Mutating an antibody Fv against a heavy-metal-associated domain

The target was a heavy-metal-associated domain-containing protein from Actinomycetota.

Target sequence: MDEFVLGVTGMDCGACERRIEVSLGKVAGVRRVFADHDANQVRVVLDQGGSEAAVRATITAAGFQVKL

Starting Fv, with heavy (HC) and light (LC) chains each numbered sequentially: VH: QVQLVQSGAEVKKPGSSVKVSCKASGGTYSDRQISWVRQAPGQGLEWMGWIDLTDSLTNYAQKFQGRVIITADESSNTAYMELNSLKSEDTAVYYCAKDGYYYDSSGNIIPIPGFSIWGQGTMVTVSS VL: DIVLTQTPLSLPVSLGDQASISCRSSQSLLQFFGNQKLHWYLQKPGQSPKLLIYKVSTRLSGVPDRFSGSGSGTDFTLKISRVEAEDLGVYFCSQDVTGTQITFGAGTKLELK

Co-folded model of the target and the binder:
């Protein structure tokens, strides 16, 4: 299991957090997601076979900015 | 302020389906997410799911997965909740609800977590 | 799913009494970022629920200061310092920790003795 925190901007409310949490929960290998718009952070727990690149791409496709 | 107005009461037979509408009007706040919550007579509140009207992203409560379909018409700011294979236990008031907001002294929109905006409720009665 | 257990289920009071309602979560609501998405609602007969308190302790604008929320982790409390007739109804707690499964407590009916 991998666990990491991404800097994510463009989240401004609880609905944004819910969008990210649900969108990432549908990505293969994503076990848990915690989003916090006040912290500008998203924490992700991956199962085996999960991809951080897929996580980053999903956040970007949802309309938010991921810090490198 | 955003207002949520729901469709009228329904009487249904077991085995049928119901579709309740919830129209959002007023306000310009960008949060377009609507939740559905039901309450059987004399019982507590059960969250059923939400939809984001922006792209129709949905998320369902586990209990209702496979029986509930939540959809939206973005052009009319309307969400719909369809519940299939109705049983007498589905007799309830069905609410739509959403997170609210307020304007601070500078005119900025500040979000309020939690459902501060509710529709008036739609009674659905399932009887033989 | 996170289960919220409210106690008591019925709370008979006289006007002017202090009332205290408990909400206990099956899992800690503390997020990594310190935020706790635990909210309180009041539902009066024949009405939609109304949000009173969000994020444990923040009163919604227009909610009287006789309402206060407190707690952390798994144990949360709503207090009403002096019950008025307009406070009667059913109180629900709710949680929205992950946004994937929102849940409510079963409710506490605040009613006259």
């Amino acid at each position: 299991m991998d666990e990491f925190v991404l800097g994510v901007t463009g989240m401004d409310c609880g609905a944004c957090e819910r969008r990210i949490e649900v969108s990432l929960g549908k990505v293969a290998g994503v076990r848990r997601v915690f989003a916090d718009h006040d912290a500008n952070q998203v924490r992700v727990v991956l199962d085996q076979g999960g991809s951080e690149a897929a996580v980053r791409a999903t956040i970007t496709a949802a309309g938010f900015q991921v810090k490198l | 302020q955003v207002q949520l107005v729901q469709s009228g009461a329904e009487v249904k037979k077991p085995g049928s389906s119901v579709k309740v509408s919830c129209k959002a009007s007023g306000g310009t706040y960008s949060d377009r997410q609507i939740s559905w919550v039901r309450q059987a007579p004399g019982q507590g509140l059960e969250w059923m799911g939400w939809i984001d009207l922006t792209d129709s992203l949905t998320n369902y409560a586990q209990k209702f997965q496979g029986r509930v379909i939540i959809t939206a018409d973005e052009s009319s700011n309307t969400a719909y909740m369809e519940l299939n294979s109705l049983k007498s236990e589905d007799t309830a008031v069905y609410y739509c609800a959403k997170d609210g907001y307020y304007y601070d002294s500078s005119g900025n929109i500040i979000p309020i977590p939690g459902f501060s905006i509710w529709g008036q409720g739609t009674m659905v009665t399932v009887s033989s | 799913d996170i289960v919220l257990t409210q106690t008591p289920l019925s709370l008979p009071v006289s006007l002017g009494d202090q009332a205290s309602i408990s909400c206990r979560s099956s899992q800690s609501l503390l997020q990594f970022f310190g935020n706790q998405k635990l909210h309180w609602y009041l539902q009066k007969p024949g009405q939609s629920p109304k949000l009173l308190i969000y994020k444990v302790s923040t009163r919604l604008s227009g909610v009287p200061d006789r309402f206060s929320g407190s707690g952390s982790g798994t144990d949360f409390t709503l207090k009403i310092s002096r019950v008025e007739a307009e406070d009667l109804g059913v109180y629900f707690c709710s949680q929205d920790v992950t946004g994937t499964q929102i849940t409510f407590g079963a409710g506490t009916k605040l009613e006259l003795k």

All structures and outcomes below are unverified computational predictions, not measurements.

Trial 1. With LC F33W in CDR-L1 and LC T98Q in CDR-L3, the binder was predicted to be tighter than the starting design. LC F33 had rested against target F34, D36, A39, Q41 and R43. The larger indole kept these contacts, reached target A35 and hydrogen-bonded to target Q41, which a phenyl ring cannot do. LC 98 stayed against target F34. The tryptophan offered the clearer explanation, though it was not tested alone. Both mutations were carried forward into the template, the best design so far.

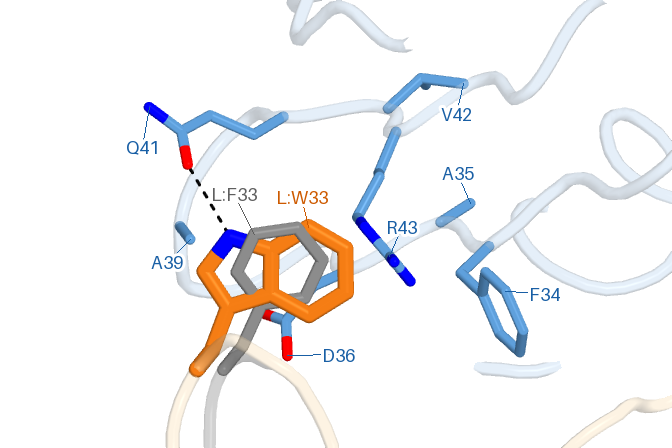
LC F33W beside target F34, D36, Q41 and R43, with the old side chain gray, the new one orange and target residues blue. These views use one predicted model apiece and draw its polar contacts as dashes; a bond that most other predictions lack is treated as absent in the text.

Trial 2. A variant with HC L57K in CDR-H2 and LC N35S in CDR-L1 came out as a far weaker predicted binder. HC L57 had lain against target R19 and V22, and LC N35 had hydrogen-bonded to target D36. The mutant could not be placed reliably on the target, so its contacts were unknown. A lysine beside an arginine and a valine was a plausible liability, but the serine may also have contributed.

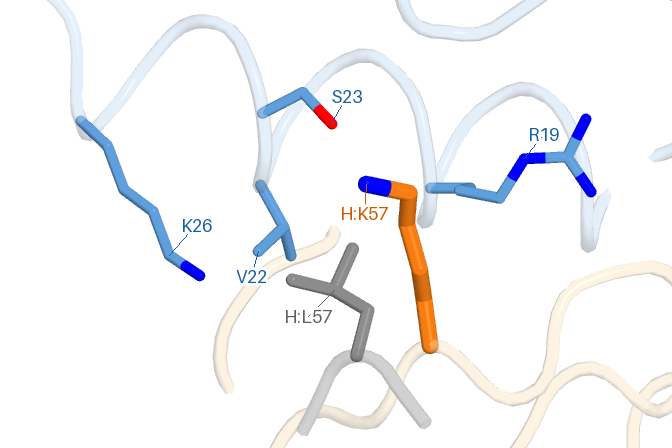
HC L57K with target R19, V22 and K26.

Trial 3. LC F32Y in CDR-L1 and LC D96G in CDR-L3 left predicted binding essentially as it was. The tyrosine met target V5 and R43 just as the phenylalanine had, while the glycine gave up a salt bridge to target R18. That bridge appeared dispensable here, perhaps because HC D99 also paired with the arginine. The template was retained.

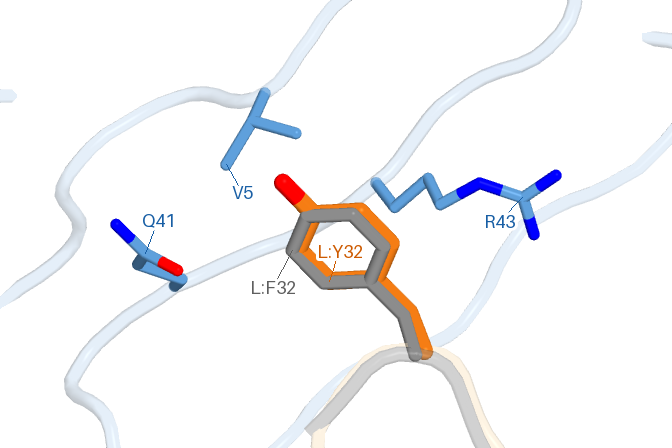
LC F32Y with target V5, Q41 and R43.

Trial 4. The HC Q33L substitution in CDR-H1 reduced predicted affinity. The glutamine had hydrogen-bonded to target R18 and to the backbone of target A15. Leucine still touched both residues but could bond to neither, and a hydrophobic group crowding these polar atoms probably accounted for the loss.

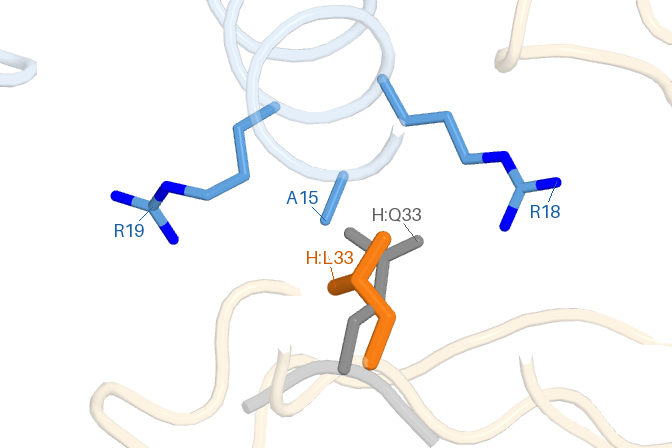
HC Q33L with target A15, R18 and R19.

Trial 5. Relative to the template, HC Q33D with LC G99T in CDR-L3 improved modelled binding. The aspartate traded the glutamine's hydrogen bonds for a salt bridge to target R18, still touching target A15. The threonine kept the backbone hydrogen bond to target E21, added another, and leaned against target R18. Meanwhile LC D96 lost its bridge to that arginine, and HC L57 and T58 engaged target K26. The credit could not be divided, and both mutations joined the template.

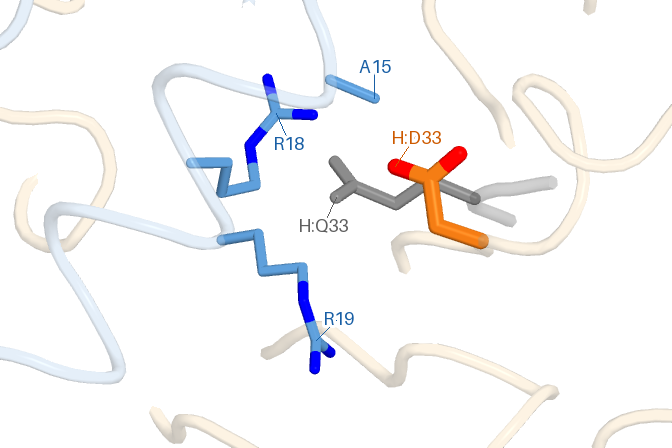
HC Q33D with target A15, R18 and R19.

Trial 6. With LC F32Y alone, the binder was expected to be on par with the template. Either ring lay against target V5 and R43, and the added hydroxyl found no partner. The template kept its phenylalanine.

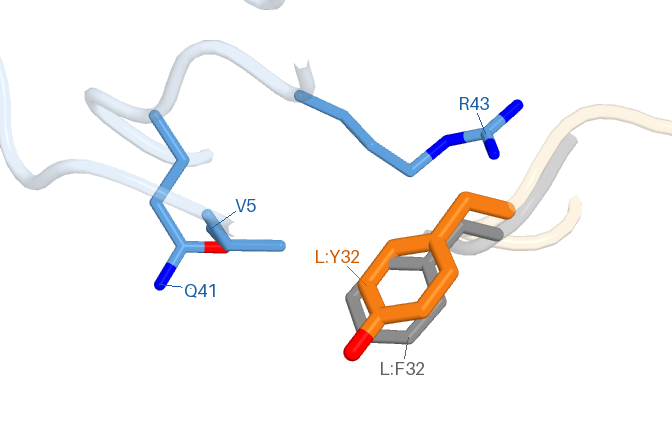
LC F32Y beside target V5, Q41 and R43.

Trial 7. The variant carrying HC P111G in CDR-H3 and LC K37R in CDR-L1 was the weaker predicted binder. The proline had fitted against target C13 and H37, whereas glycine only grazed that surface and probably loosened the loop. The arginine preserved the salt bridge to target E17 but lost the lysine's hydrogen bond to the backbone of target A35. Either loss could have mattered.

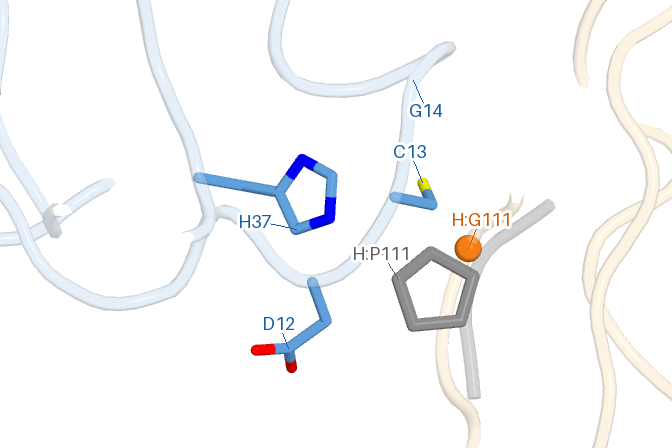
HC P111G with target D12, C13, G14 and H37.

Trial 8. Pairing LC F32Y with LC N35D left computed binding about where it was. The tyrosine again touched target V5 and R43. The aspartate replaced a hydrogen bond to target D36 with a close approach of like charges. Since the tyrosine alone had been neutral, this template apparently tolerated the repulsion. Neither mutation was kept.

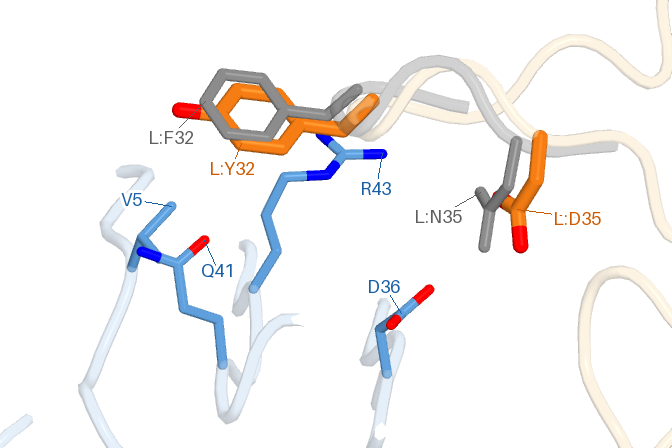
LC F32Y and LC N35D with target V5, D36, Q41 and R43.

Trial 9. The LC W33R and LC T99Y substitutions together lowered predicted affinity. The arginine gave up the tryptophan's broad footprint and its hydrogen bond to target Q41, merely brushing target D36. The tyrosine lay across target R18, E21 and V22 but lost the threonine's hydrogen bonds. A flexible cation was probably a poor substitute for a flat ring, especially near target R43, though the two effects were not separated.

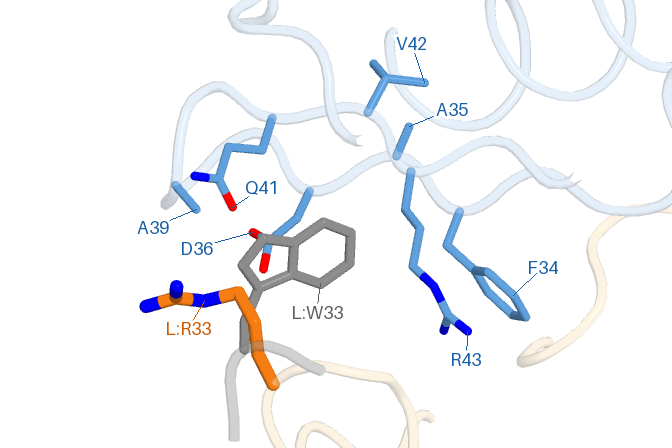
LC W33R with target F34, D36, Q41 and R43.

Trial 10. LC V97W in CDR-L3 improved predicted binding over the template. Both side chains touched target F34, but the indole offered that ring a larger, aromatic surface. The effects spread: LC Q31 also reached target F34, and HC I109 settled against target D12 and C13. In exchange, HC D33 lost its salt bridge, HC P111 left target C13, and LC N35 lost its hydrogen bond. As a lone mutation, the tryptophan earned the credit and was carried forward.

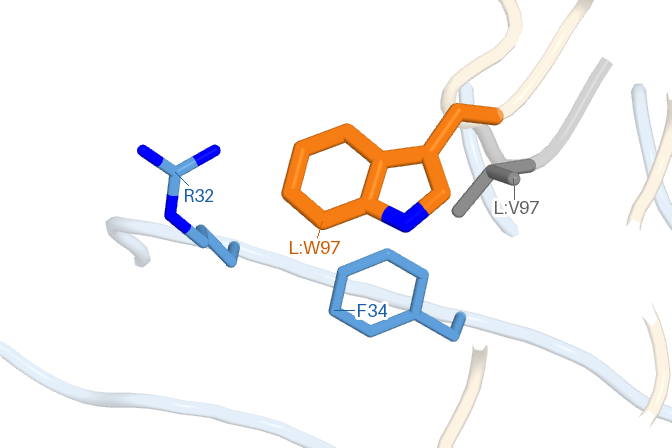
LC V97W with target R32 and F34.

Trial 11. With HC Y101L in CDR-H3 and LC D96P, the binder was expected to be far looser. HC Y101 had covered target G14, and LC D96 had been bridging to target R18 again in this template. Neither replacement held a lasting contact, and HC S30 and I109 came away from target C13. Because glycine had been tolerated at LC 96, the missing charge seemed an incomplete explanation. Loop strain from the proline or loss of the aromatic ring may have mattered more.

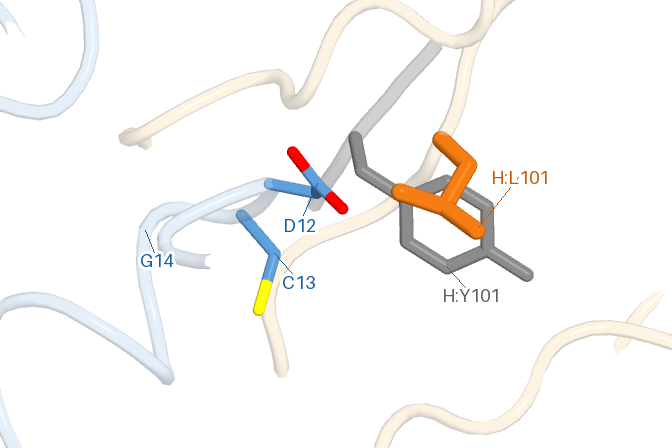
HC Y101L with target D12, C13 and G14.

Trial 12. A variant with HC I109E and HC P111S, both in CDR-H3, was modelled as the weaker binder. The isoleucine had lain against target D12 and C13, with a backbone hydrogen bond to target H37. Glutamate disengaged, plausibly repelled by target D12. The serine exchanged the proline's contacts with target G14 and H37 for contact with target C13 and a hydrogen bond to the G14 backbone, which did not rescue the pair.

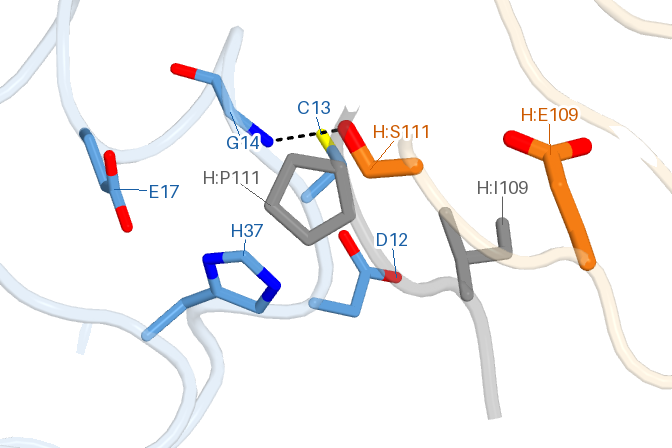
HC I109E and HC P111S with target D12, C13, G14 and H37.

Trial 13. HC T58K in CDR-H2, together with the reversion LC T99G, boosted predicted binding. HC 58 hydrogen-bonded to target K26 through its backbone before and after, so the contacts showed no role for the lysine side chain. At LC 99, the threonine's contacts with target R18 and E21 gave way to backbone hydrogen bonds to both. LC Q98 reached target R32, LC T100 met target E21, and HC L57 regained target R19. Glycine may have let CDR-L3 sit closer now that LC W97 was present, but it was not tested alone. Both mutations entered the template.

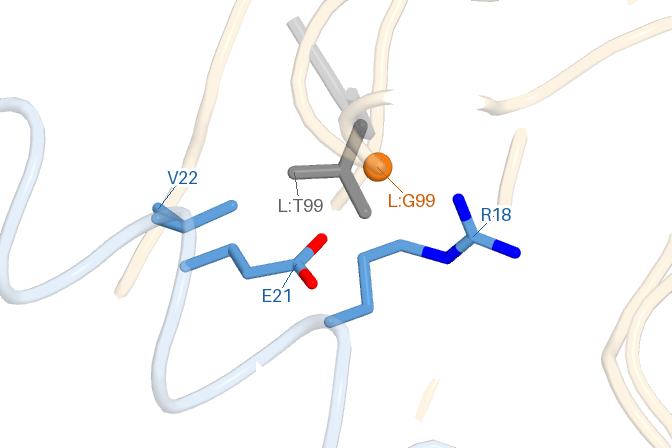
LC T99G with target R18, E21 and V22.

Trial 14. The HC D99P substitution in CDR-H3, combined with LC D96I, greatly reduced predicted affinity. Both aspartates had formed salt bridges to target R18, and HC D99 had also touched target A15. Their replacements made only glancing contact. HC D33 picked up the arginine, but HC S30 and Y101 lost hold of the target D12–G14 loop. Removing both acids probably left the arginine poorly compensated, and the proline may also have distorted CDR-H3.

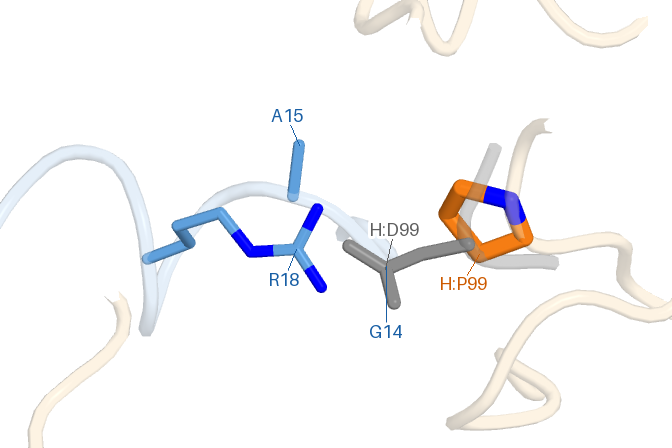
HC D99P with target G14, A15 and R18.

Trial 15. Relative to the template, HC I110V in CDR-H3 with LC N35D weakened computed binding. The valine made fuller contact with target H37 than the isoleucine had. LC N35 had only skimmed target D36, whereas the aspartate sat near both target D36 and D38. Repulsion from the additional acid might explain why a mutation tolerated in trial 8 fared worse here, although the valine could not be excluded.

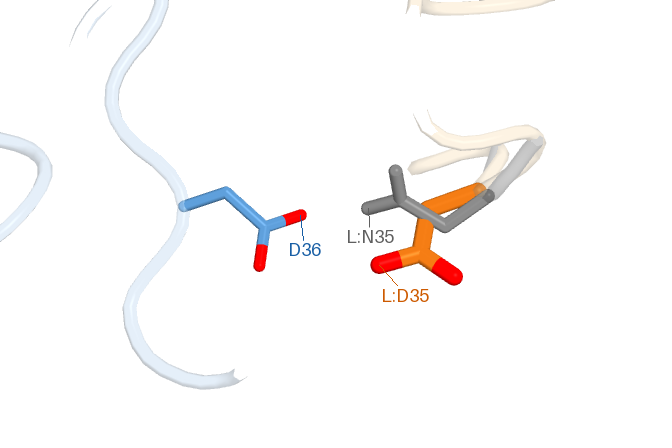
LC N35D with target D36.

Trial 16. With HC D33V and LC I102A in CDR-L3, the binder was predicted to be far looser. The valine touched target A15 as the aspartate had, and the alanine lost only a marginal contact with target R18. HC S30 left target D12 and C13, and HC L57 left target K26. These changes did not readily explain so large a drop, though a hydrophobic residue at HC 33 had also fared poorly in trial 4.

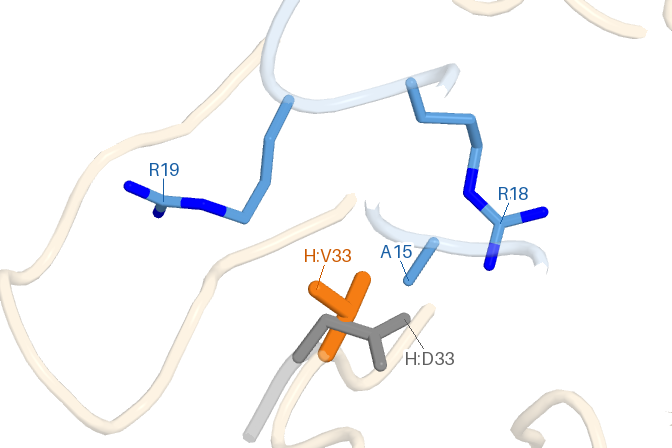
HC D33V with target A15, R18 and R19.

Trial 17. HC D33G made essentially no difference to predicted binding. Glycine scarcely reached target A15, HC S30 and Y101 slipped off the target D12–G14 loop, and HC I110 gained contact with target H37. The aspartate had no salt bridge to lose in this template, which may explain the tolerance. The mutation was not kept.

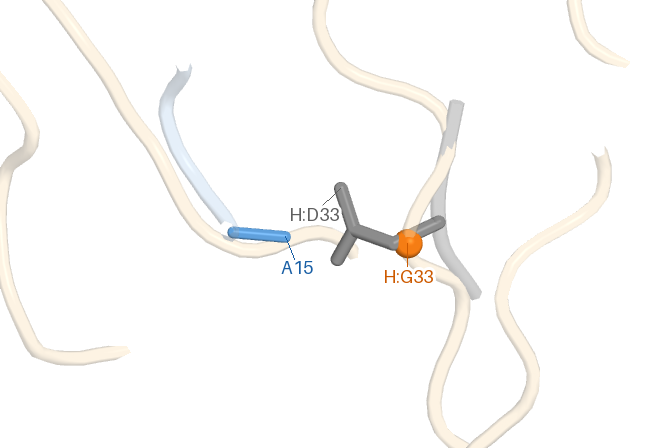
HC D33G with target A15.

The best design was the template from trial 13, carrying HC Q33D and T58K and LC F33W, V97W and T98Q. It had a confidently modelled interface and was predicted to bind far better than the start.

Final sequence: VH: QVQLVQSGAEVKKPGSSVKVSCKASGGTYSDRDISWVRQAPGQGLEWMGWIDLTDSLKNYAQKFQGRVIITADESSNTAYMELNSLKSEDTAVYYCAKDGYYYDSSGNIIPIPGFSIWGQGTMVTVSS VL: DIVLTQTPLSLPVSLGDQASISCRSSQSLLQFWGNQKLHWYLQKPGQSPKLLIYKVSTRLSGVPDRFSGSGSGTDFTLKISRVEAEDLGVYFCSQDWQGTQITFGAGTKLELK

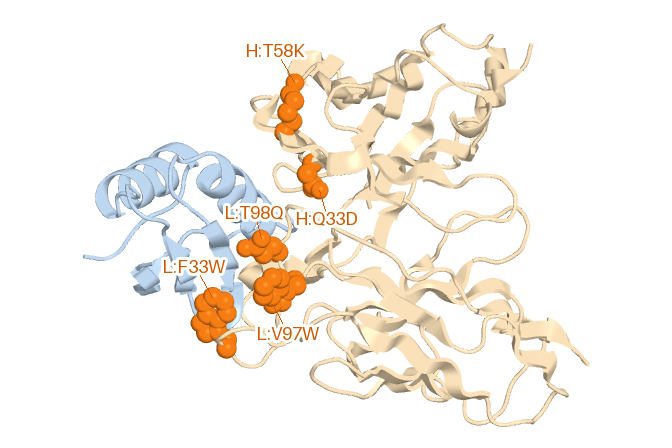
The final complex, with the target pale blue, the binder pale orange and side chains that differ from the start as orange spheres.

Overall, the predictions favored large aromatics around target F34: tryptophan at LC 97 and at LC 33, where it also hydrogen-bonded to target Q41. LC 32 accepted phenylalanine or tyrosine. On the target helix, they favored acids facing the arginines, with HC D99 and LC D96 at R18 and HC D52 and D55 at R19. HC W50 and L57 covered target V22, while glycine at LC 99 allowed backbone bonds to target R18 and E21. LC K37 paired with target E17 and E21, and LC K55 with target D38. Against the target D12–G14 loop and H37, the preferred designs kept the ring and aliphatic surfaces of HC Y101, I109 and P111.

The predictions disfavored branched hydrophobics at HC 33, where aspartate or glycine served. Mostly on the evidence of paired mutations, they also argued against removing both acids from target R18, introducing proline at HC 99 or LC 96, placing cations at HC 57 or LC 33, and adding acids at HC 109 or, less consistently, LC 35.